User: The target is a bacterial gliding motility-associated C-terminal domain-containing protein.

Target sequence: MKVYKGPDIFVPNAFTPNNDGRNDVLKAIPVGIKVFKYFVIYNRYGEKIFHSTNPSQGWNGNLNGRLQPNGVFVWYAEGEDVNGKLITRKGTVLLLQ

Starting antibody Fv, numbered sequentially along each chain: VH: QVQLVQSGAEVKKPGSSVKVSCKASGGTYNIYRMSWVRQAPGQGLEWMGWIMVGVGDPNYAQKFQGRVIITADESSNTAYMELNSLKSEDTAVYYCAKSLDDDNFDEGYEMIMAMAIWGQGTMVTVSS VL: DIVLTQTPLSLPVSLGDQASISCRSSQSLLGSDGNTNLHWYLQKPGQSPKLLIYKVSNRASGVPDRFSGSGSGTDFTLKISRVEAEDLGVYFCSQYWSASSITFGAGTKLELK

Structure prediction before any mutation:
Amino acid sequence: MKVYKGPDIFVPNAFTPNNDGRNDVLKAIPVGIKVFKYFVIYNRYGEKIFHSTNPSQGWNGNLNGRLQPNGVFVWYAEGEDVNGKLITRKGTVLLLQ
Amino acid sequence: QVQLVQSGAEVKKPGSSVKVSCKASGGTYNIYRMSWVRQAPGQGLEWMGWIMVGVGDPNYAQKFQGRVIITADESSNTAYMELNSLKSEDTAVYYCAKSLDDDNFDEGYEMIMAMAIWGQGTMVTVSS
Amino acid sequence: DIVLTQTPLSLPVSLGDQASISCRSSQSLLGSDGNTNLHWYLQKPGQSPKLLIYKVSNRASGVPDRFSGSGSGTDFTLKISRVEAEDLGVYFCSQYWSASSITFGAGTKLELK
């Protein structure tokens, strides 16, 4: 169970882009964020594989039409709360097929 | 350890533009925050703006909005500050500075914008 | 904009003296998260600024323990318990409130009598 304790940006630690209609897209979930700035994902080689400024967009596990292999990816997300304070998060996500 | 090396001194005429570079080396960051701060001769420090290198998301001080453009080239770990429509009062040393960020992500991220690493400064002189 | 007012603007000292520098903010710097982003820098003659203290009271790496910071809300103090020659220069306080709100105090010059 997640407990939101003020402004934050949540990103799940795993997703399963297997086209079953559930957990197929990895999204940043802003809470108490007035201005969403970005959500970016990097592979283990440091290559940026996803970039969005729209919190409704998520990563479906593909790069150039090819589903990425199972593994760990690094993400960053940032937004501003109602007071203009930056909320920056980073973490890892496990892609499972 | 991270070092910031800036481009050399510039002499400019009023109404022209200047573009100062700041190359980060010795680090492994793909994404980091870079600020630009200037100091007129005998004066204090004045923050101009910052960018998230790797994302390209600049933020500007209100005083410089519309005159400053902060960009970055993540492949070369280089940030740039361009100041347009130069006036004599823009004569200053321009510094780039990389922020100290809190690495504790267990409970959330703290943005403190403490500028821990500074470039050597770039003197820009605007005259006649 | 948040204005930081430093006092004094010039602080003459003898080596070995205790020194105290004040920074006052035009509004409270206590964030909704309980944090206060008030920082101190030293600029020695001919050098770039150097971070001394971050978040009111935390010493940056390599900063001697004779430097200490304190304060809350609008009133902040940097103290040097025993001034050494390498401490001479201009001290700036700085604040971070938002993505577009970073300001500096005007500076306090610590100099020999």
């Amino acid at each position: 169970m997640k407990v939101y304790k003020g402004p934050d940006i949540f990103v799940p630690n795993a997703f399963t882009p297997n086209n079953d209609g559930r957990n197929d897209v990895l999204k940043a979930i802003p809470v108490g964020i007035k201005v969403f700035k970005y959500f970016v994902i990097y592979n283990r080689y440091g290559e940026k594989i996803f970039h969005s400024t729209n919190p409704s967009q998520g990563w479906n596990g593909n790069l150039n039409g090819r589903l990425q292999p199972n593994g760990v990816f690094v993400w960053y997300a940032e937004g501003e709360d109602v007071n203009g304070k930056l909320i920056t998060r980073k973490g890892t996500v496990l892609l499972l097929q | 350890q991270v070092q910031l090396v800036q481009s050399g001194a510039e002499v400019k005429k009023p109404g022209s533009s200047v573009k100062v570079s700041c190359k980060a080396s010795g680090g492994t960051y793909n994404i980091y925050r870079m600020s630009w701060v200037r100091q007129a001769p005998g004066q204090g420090l004045e923050w101009m703006g910052w960018i998230m290198v790797g994302v390209g998301d600049p933020n500007y001080a209100q005083k410089f909005q519309g005159r400053v453009i902060i960009t970055a080239d993540e492949s070369s770990n280089t940030a740039y500050m361009e100041l347009n429509s130069l006036k004599s009062e823009d004569t200053a040393v321009y510094y780039c500075a990389k922020s100290l960020d809190d690495d504790n992500f267990d409970e959330g991220y703290e943005m403190i914008m403490a500028m821990a690493i500074w470039g050597q400064g770039t003197m820009v002189t605007v005259s006649s | 904009d948040i204005v930081l007012t430093q006092t004094p603007l010039s602080l003459p000292v003898s080596l070995g003296d205790q020194a105290s520098i004040s920074c006052r903010s035009s509004q409270s710097l206590l964030g909704s998260d309980g944090n206060t982003n008030l920082h101190w820098y030293l600029q020695k003659p001919g050098q770039s600024p150097k971070l001394l203290i971050y978040k009111v009271s935390n010493r940056a790496s390599g900063v001697p323990d004779r430097f200490s910071g304190s304060g809350s809300g609008t009133d902040f103090t940097l103290k040097i318990s025993r001034v050494e020659a390498e401490d001479l220069g201009v001290y700036f306080c700085s604040q971070y409130w938002s993505a577009s709100s970073i300001t500096f105090g005007a500076g306090t010059k610590l100099e020999l009598k």

Expert: Every structure here, and every gain, loss or lack of change in binding, is computed rather than measured.

User: What does V to W at position 55 of VH, in CDR-H2, do?

Expert: The starting design has no reliable placement on the target, so V55 has no known partners. The substitution is predicted to diminish binding. The variant cannot be placed reliably either, leaving no contacts to explain why, and V55 stays.

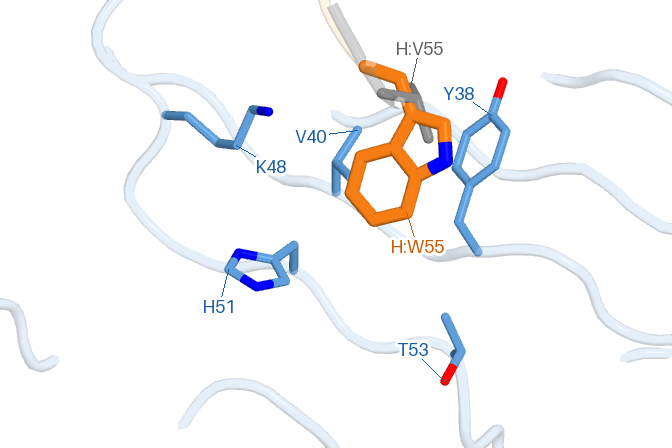
VH V55W near target Y38, V40 and H51, with the old side chain gray, the new one orange and target residues blue. Dashes in these pictures mark polar contacts in a single prediction; the text counts only contacts that most of the models share.

User: And Y to S at position 109 of VH, in CDR-H3?

Expert: Y109 likewise has no assignable contacts. This variant is predicted to bind far better and becomes the parent sequence. A defined pose emerges, with S109 hydrogen bonding backbone to backbone with target K90. The smaller side chain probably lets the loop get close enough to pair with that strand.

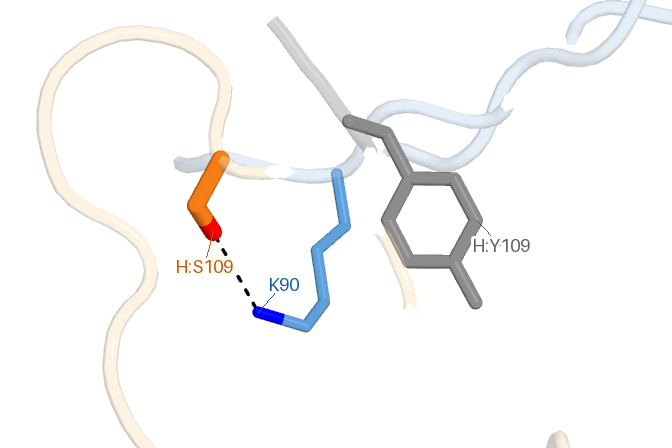
VH Y109S beside target K90, with the old binder laid onto the new pose.

User: What about N to G at position 30 together with I to L at position 31, both in CDR-H1 of VH?

Expert: N30 grazes target Y42 and G46, while I31 rests against target Y42 and Y76. The predicted effect is negative, so the pair is dropped. L31 keeps those tyrosines, but G30 makes no lasting contact and the pose shifts. Among other rearrangements, VH E74 gains a salt bridge to target K48 and VH D102 loses one to target K90. This variant alone cannot separate the two substitutions.

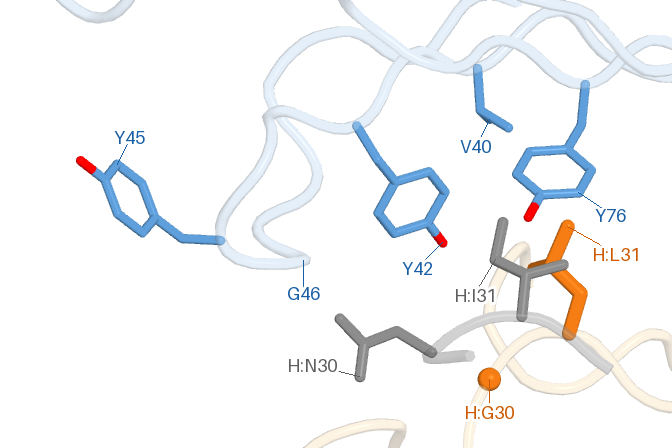
VH N30G and I31L near target Y42, G46 and Y76.

User: What if VH takes only I to L at position 31?

Expert: Starting again from I31 against target Y42 and Y76, this is predicted to boost binding, and L31 joins the parent sequence. Leucine also reaches target Y38, and VH N30 now lies against Y42 and Y76, hydrogen bonding to the latter, though a few contacts elsewhere lapse. Leucine's branching seems to fit this aromatic patch better, and the comparison points to G30 as the previous variant's liability.

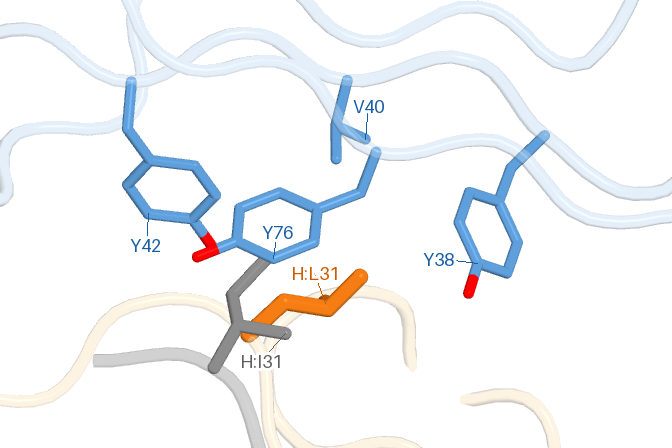
VH I31L among target Y38, V40, Y42 and Y76.

User: How does F to M at position 105 of VH fare?

Expert: F105, in CDR-H3, covers target V74, Y76, K90, G91 and T92. Predicted binding is about the same, and F105 stays. Methionine holds all of these except Y76, and the VH G108 backbone gains a hydrogen bond to target R89. A flexible hydrophobic side chain can apparently stand in for the ring.

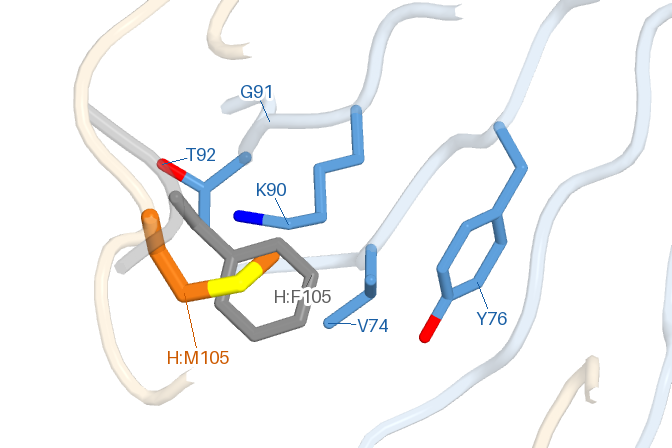
VH F105M with target V74, Y76, K90, G91 and T92.

User: What happens with M to N at position 52 of VH?

Expert: M52, in CDR-H2, leans on target Y38. The variant is much less likely to bind, by the model, and is set aside. N52 hydrogen bonds to Y38, but VH L31 loses that ring and VH S109 loses its backbone pairing with target K90. A polar bond seems a poor replacement for nonpolar cover here.

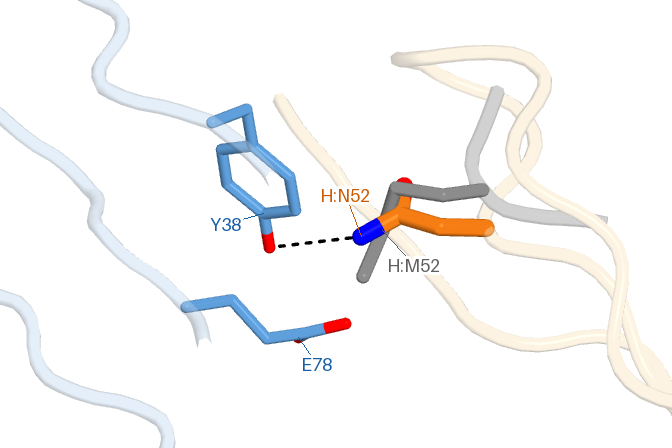
VH M52N near target Y38 and E78.

User: And N to S at position 30 of VH?

Expert: N30 touches target Y42 and Y76 and hydrogen bonds to Y76. The predicted effect is strongly negative, so N30 remains. S30 touches Y42 and bonds to it through the backbone, but loses Y76. Serine is probably too short to span these tyrosines, consistent with the glycine result.

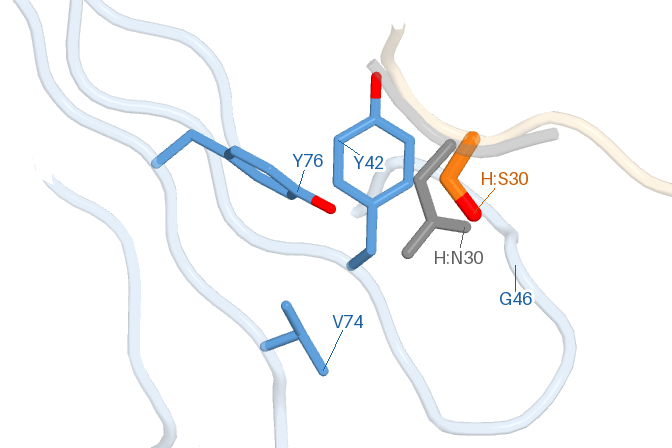
VH N30S near target Y42 and Y76.

User: What about N to V at position 104 of VH, in CDR-H3?

Expert: The backbone of N104 hydrogen bonds to target K90. Valine is predicted to bind worse and is not kept. It has no persistent contact, and the pose moves: VL S98 and A99 meet target G84, while VH N30 loses target Y76 and VH L31 loses target Y38. Since the original bond uses the backbone, branched valine may act by changing the loop's shape.

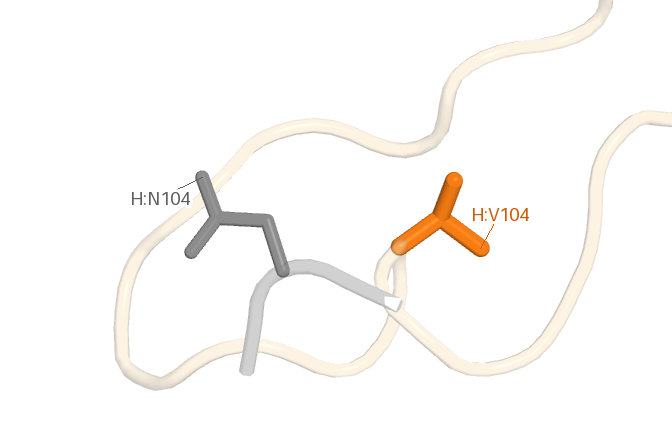
VH N104V, with the old binder laid onto the new pose and no target residue close enough to draw.

User: In VL, what does A to L at position 99 do?

Expert: A99, in CDR-L3, sits against target L86. Leucine is predicted to diminish binding sharply, so alanine stays. L99 keeps L86 and adds contact with target E80 and a backbone bond to target G84. However, VH N30 loses target Y76, and VL D33 loses a salt bridge to target K85. The extra bulk may nudge the antibody away from more useful contacts.

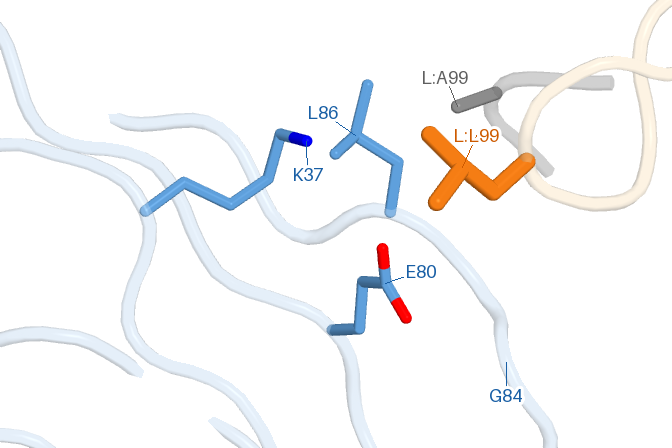
VL A99L near target E80, G84 and L86.

User: What about L to N at position 31 of VH?

Expert: L31 nestles among target Y38, Y42 and Y76. This variant is predicted to bind far worse and is discarded. It no longer has a dependable pose. Asparagine is similar in size but polar, suggesting that the tyrosines need a hydrophobic partner.

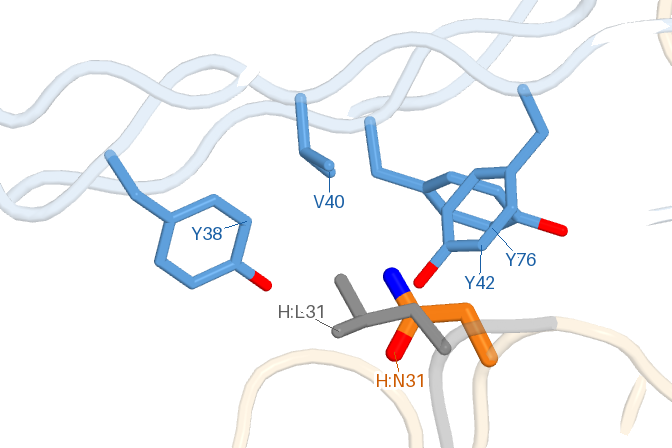
VH L31N with target Y38, Y42 and Y76.

User: And D to W at position 57 of VH, in CDR-H2?

Expert: D57 forms a salt bridge with target K37 but also lies near the like charge of target E78. The predicted effect is strongly negative, and D57 is retained. The variant cannot be placed with confidence, so the cause is uncertain. Losing the charge pair and adding a bulky ring could both contribute.

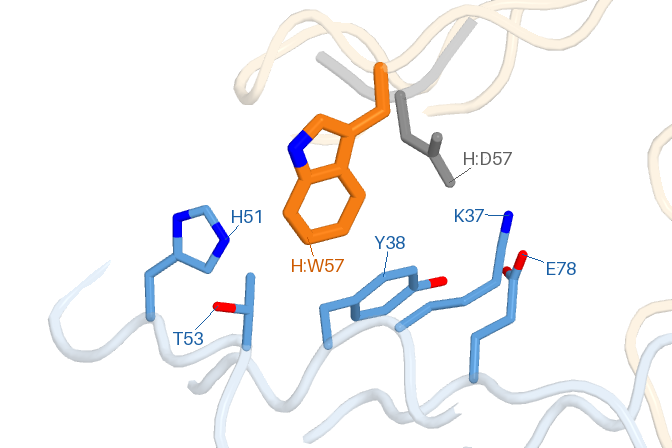
VH D57W near target K37, Y38 and E78, with the variant laid onto the earlier design's pose.

User: How about L to T at position 31 of VH?

Expert: The parent's L31 contacts target Y38, Y42 and Y76. Threonine is less likely to bind, by the model, so leucine stays. T31 touches Y42 and Y76 and hydrogen bonds to Y42, but misses Y38, and VH N30 loses Y76. New contacts elsewhere do not compensate. Threonine's methyl group may preserve some nonpolar contact, explaining a milder setback than with asparagine.

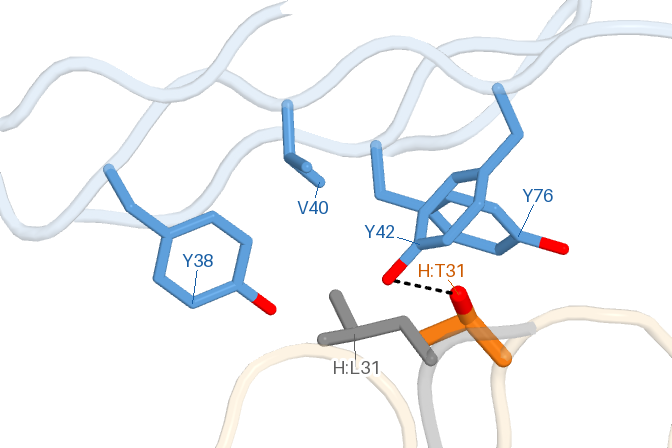
VH L31T among target Y38, Y42 and Y76.

User: What about S to D at position 99 of VH together with W to Y at position 97 of VL?

Expert: VH S99, in CDR-H3, has no regular target contact. VL W97, in CDR-L3, lies along target K85 and pairs backbones with target L86. The combination is predicted to boost binding, and both enter the parent sequence. Y97 keeps the same contacts, D99 makes none, and VH D57 is no longer close to target E78. Relief of that repulsion may help, but the contacts explain little, and neither substitution can be credited alone.

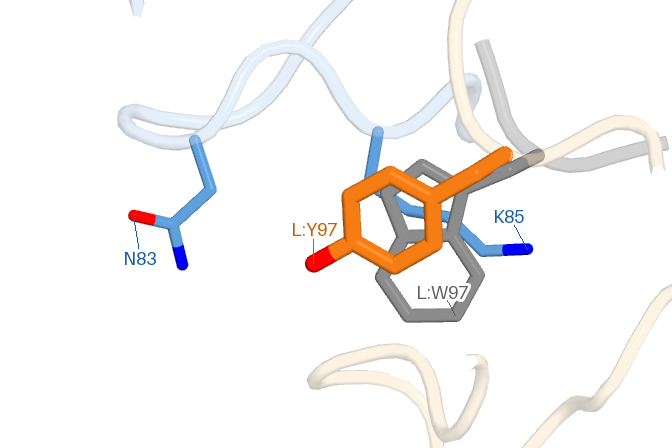
VL W97Y beside target N83 and K85.

User: What does M to Y at position 113 of VH do?

Expert: M113, in CDR-H3, presses against target L86. The predicted effect is negative, and methionine stays. Y113 instead hydrogen bonds to the L86 backbone and touches target T88, while VH S109 trades a hydrogen bond to target K90 for simple contact. Flexible methionine probably suits the leucine side chain better than a rigid ring does.

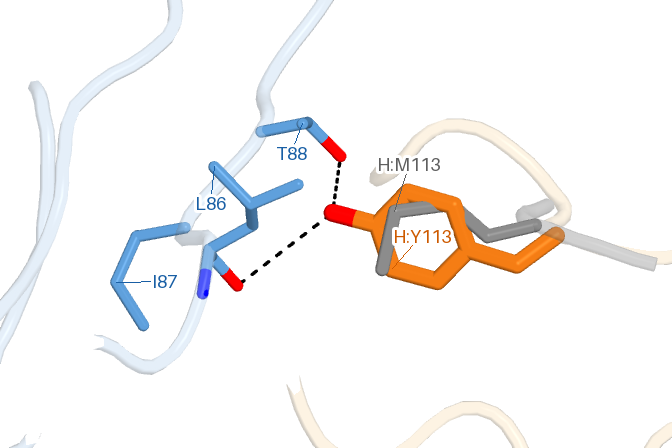
VH M113Y near target L86, I87 and T88.

User: And D to S at position 33 of VL, in CDR-L1?

Expert: In the parent sequence, D33 only brushes target K85 and R89. Binding is predicted to be essentially unchanged, and D33 is kept. S33 makes no lasting contact, while VH E110 gains a salt bridge to R89 and VL A99 reaches target E80. This peripheral charge appears dispensable.

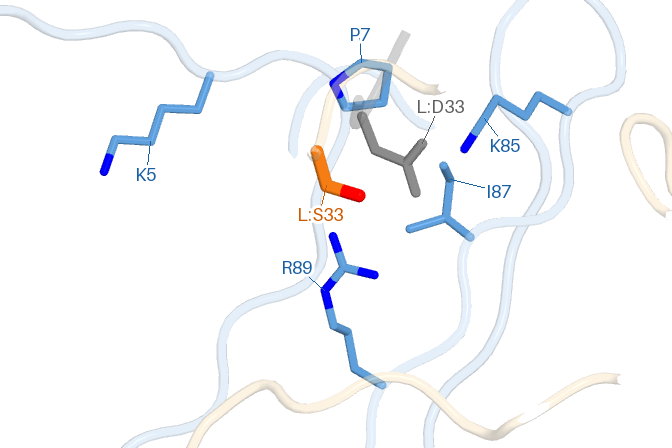
VL D33S near target K85, I87 and R89.

User: What about F to S at position 105 of VH with N to R at position 37 of VL?

Expert: F105 now covers target V74, Y76, K90 and G91, while N37, in CDR-L1, has no stable partner. The pair is predicted to bind much worse and is dropped. S105 merely skims target T92, and R37 bonds to the target L86 backbone. VH N104 and S109 lose hydrogen bonds to K90, though VH D102 gains one. Lost hydrophobic cover is a plausible cause, given that methionine is tolerated, but R37 may contribute too.

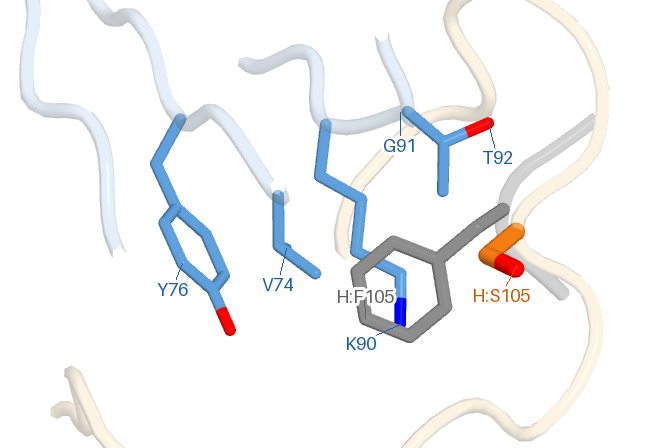
VH F105S with target V74, Y76, K90, G91 and T92.

User: And G to D at position 108 with M to P at position 113, both in VH?

Expert: Within CDR-H3, G108 lightly touches target W75, R89 and K90, and M113 meets target L86. Together the substitutions are predicted to diminish binding, so neither is kept. D108 forms a salt bridge with target K2 but approaches the like-charged target D8. P113 leaves L86, and VH S109 loses a hydrogen bond to K90. Repulsion, lost packing or a stiffer loop could each be responsible.

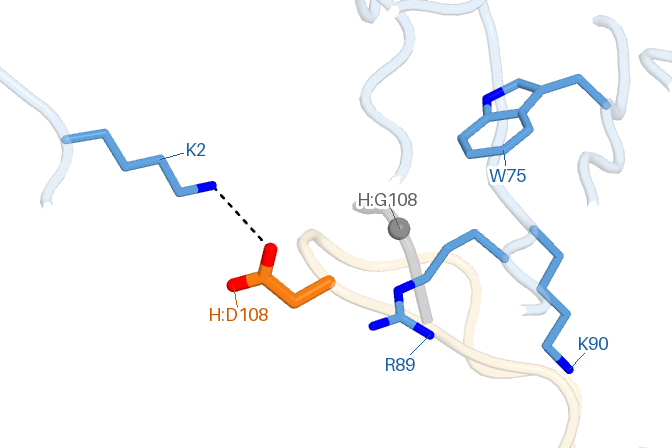
VH G108D near target K2, W75, R89 and K90.

User: What does I to V at position 102 of VL do?

Expert: I102, in CDR-L3, has no sustained contact with the target. The predicted effect is neutral, and isoleucine stays. Valine makes no contact either, as might be expected for a conservative change outside the interface.

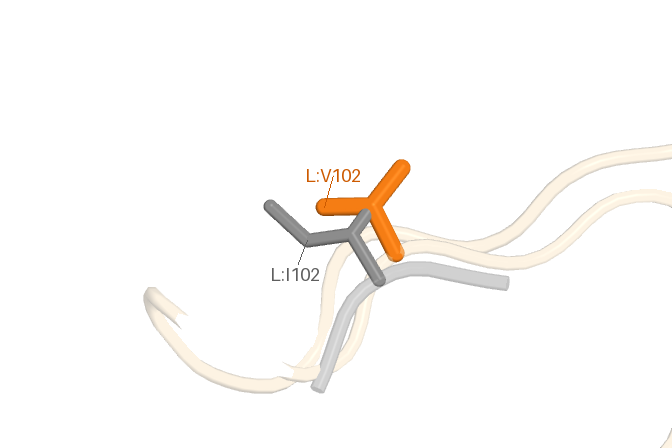
VL I102V, with no target residue close enough to draw.

User: Which design is best overall, and what does this target want from a binder?

Expert: The best carries VH I31L, S99D and Y109S with VL W97Y. It is predicted to bind far better than the start and has a confidently modelled interface.

Its sequence is: VH: QVQLVQSGAEVKKPGSSVKVSCKASGGTYNLYRMSWVRQAPGQGLEWMGWIMVGVGDPNYAQKFQGRVIITADESSNTAYMELNSLKSEDTAVYYCAKDLDDDNFDEGSEMIMAMAIWGQGTMVTVSS VL: DIVLTQTPLSLPVSLGDQASISCRSSQSLLGSDGNTNLHWYLQKPGQSPKLLIYKVSNRASGVPDRFSGSGSGTDFTLKISRVEAEDLGVYFCSQYYSASSITFGAGTKLELK

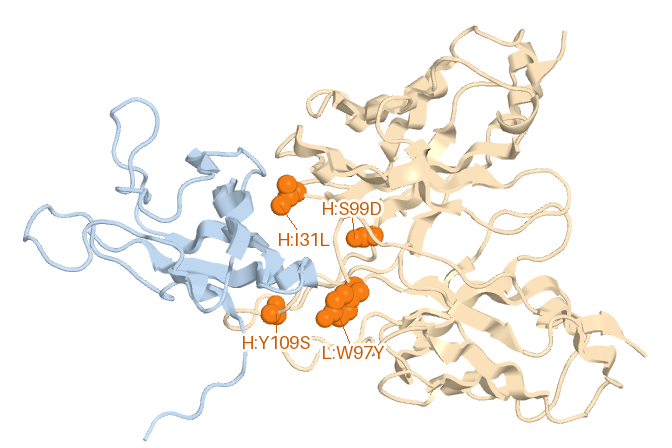
The final complex, with the target pale blue, the binder pale orange and side chains that differ from the start as orange spheres.

The predictions favor hydrophobic cover for target Y38, Y42 and Y76, supplied by leucine at VH 31 and, at Y38, by VH M52 and V55. Asparagine at VH 30 adds a hydrogen bond to Y76. The neighboring patch around target V74 and G91 suits a large nonpolar residue at VH 105, either phenylalanine or methionine.

They also favor close backbone bonding along the target strand from L86 to K90, through VH N104, a small serine at VH 109, VH M111 and VL Y97. Target L86 is covered by VH W50, VH M113 and a compact alanine at VL 99. Salt bridges complete the interface, joining VH R33 to target E78, VH E74 to target K48 and VH D102 to target K90.

The predictions argue against polar replacements at VH 31 and 52, shortening VH 30, valine at VH 104, and added bulk at VH 57, VH 113 or VL 99. A new hydrogen bond seldom appears to repay the loss of packing on this target.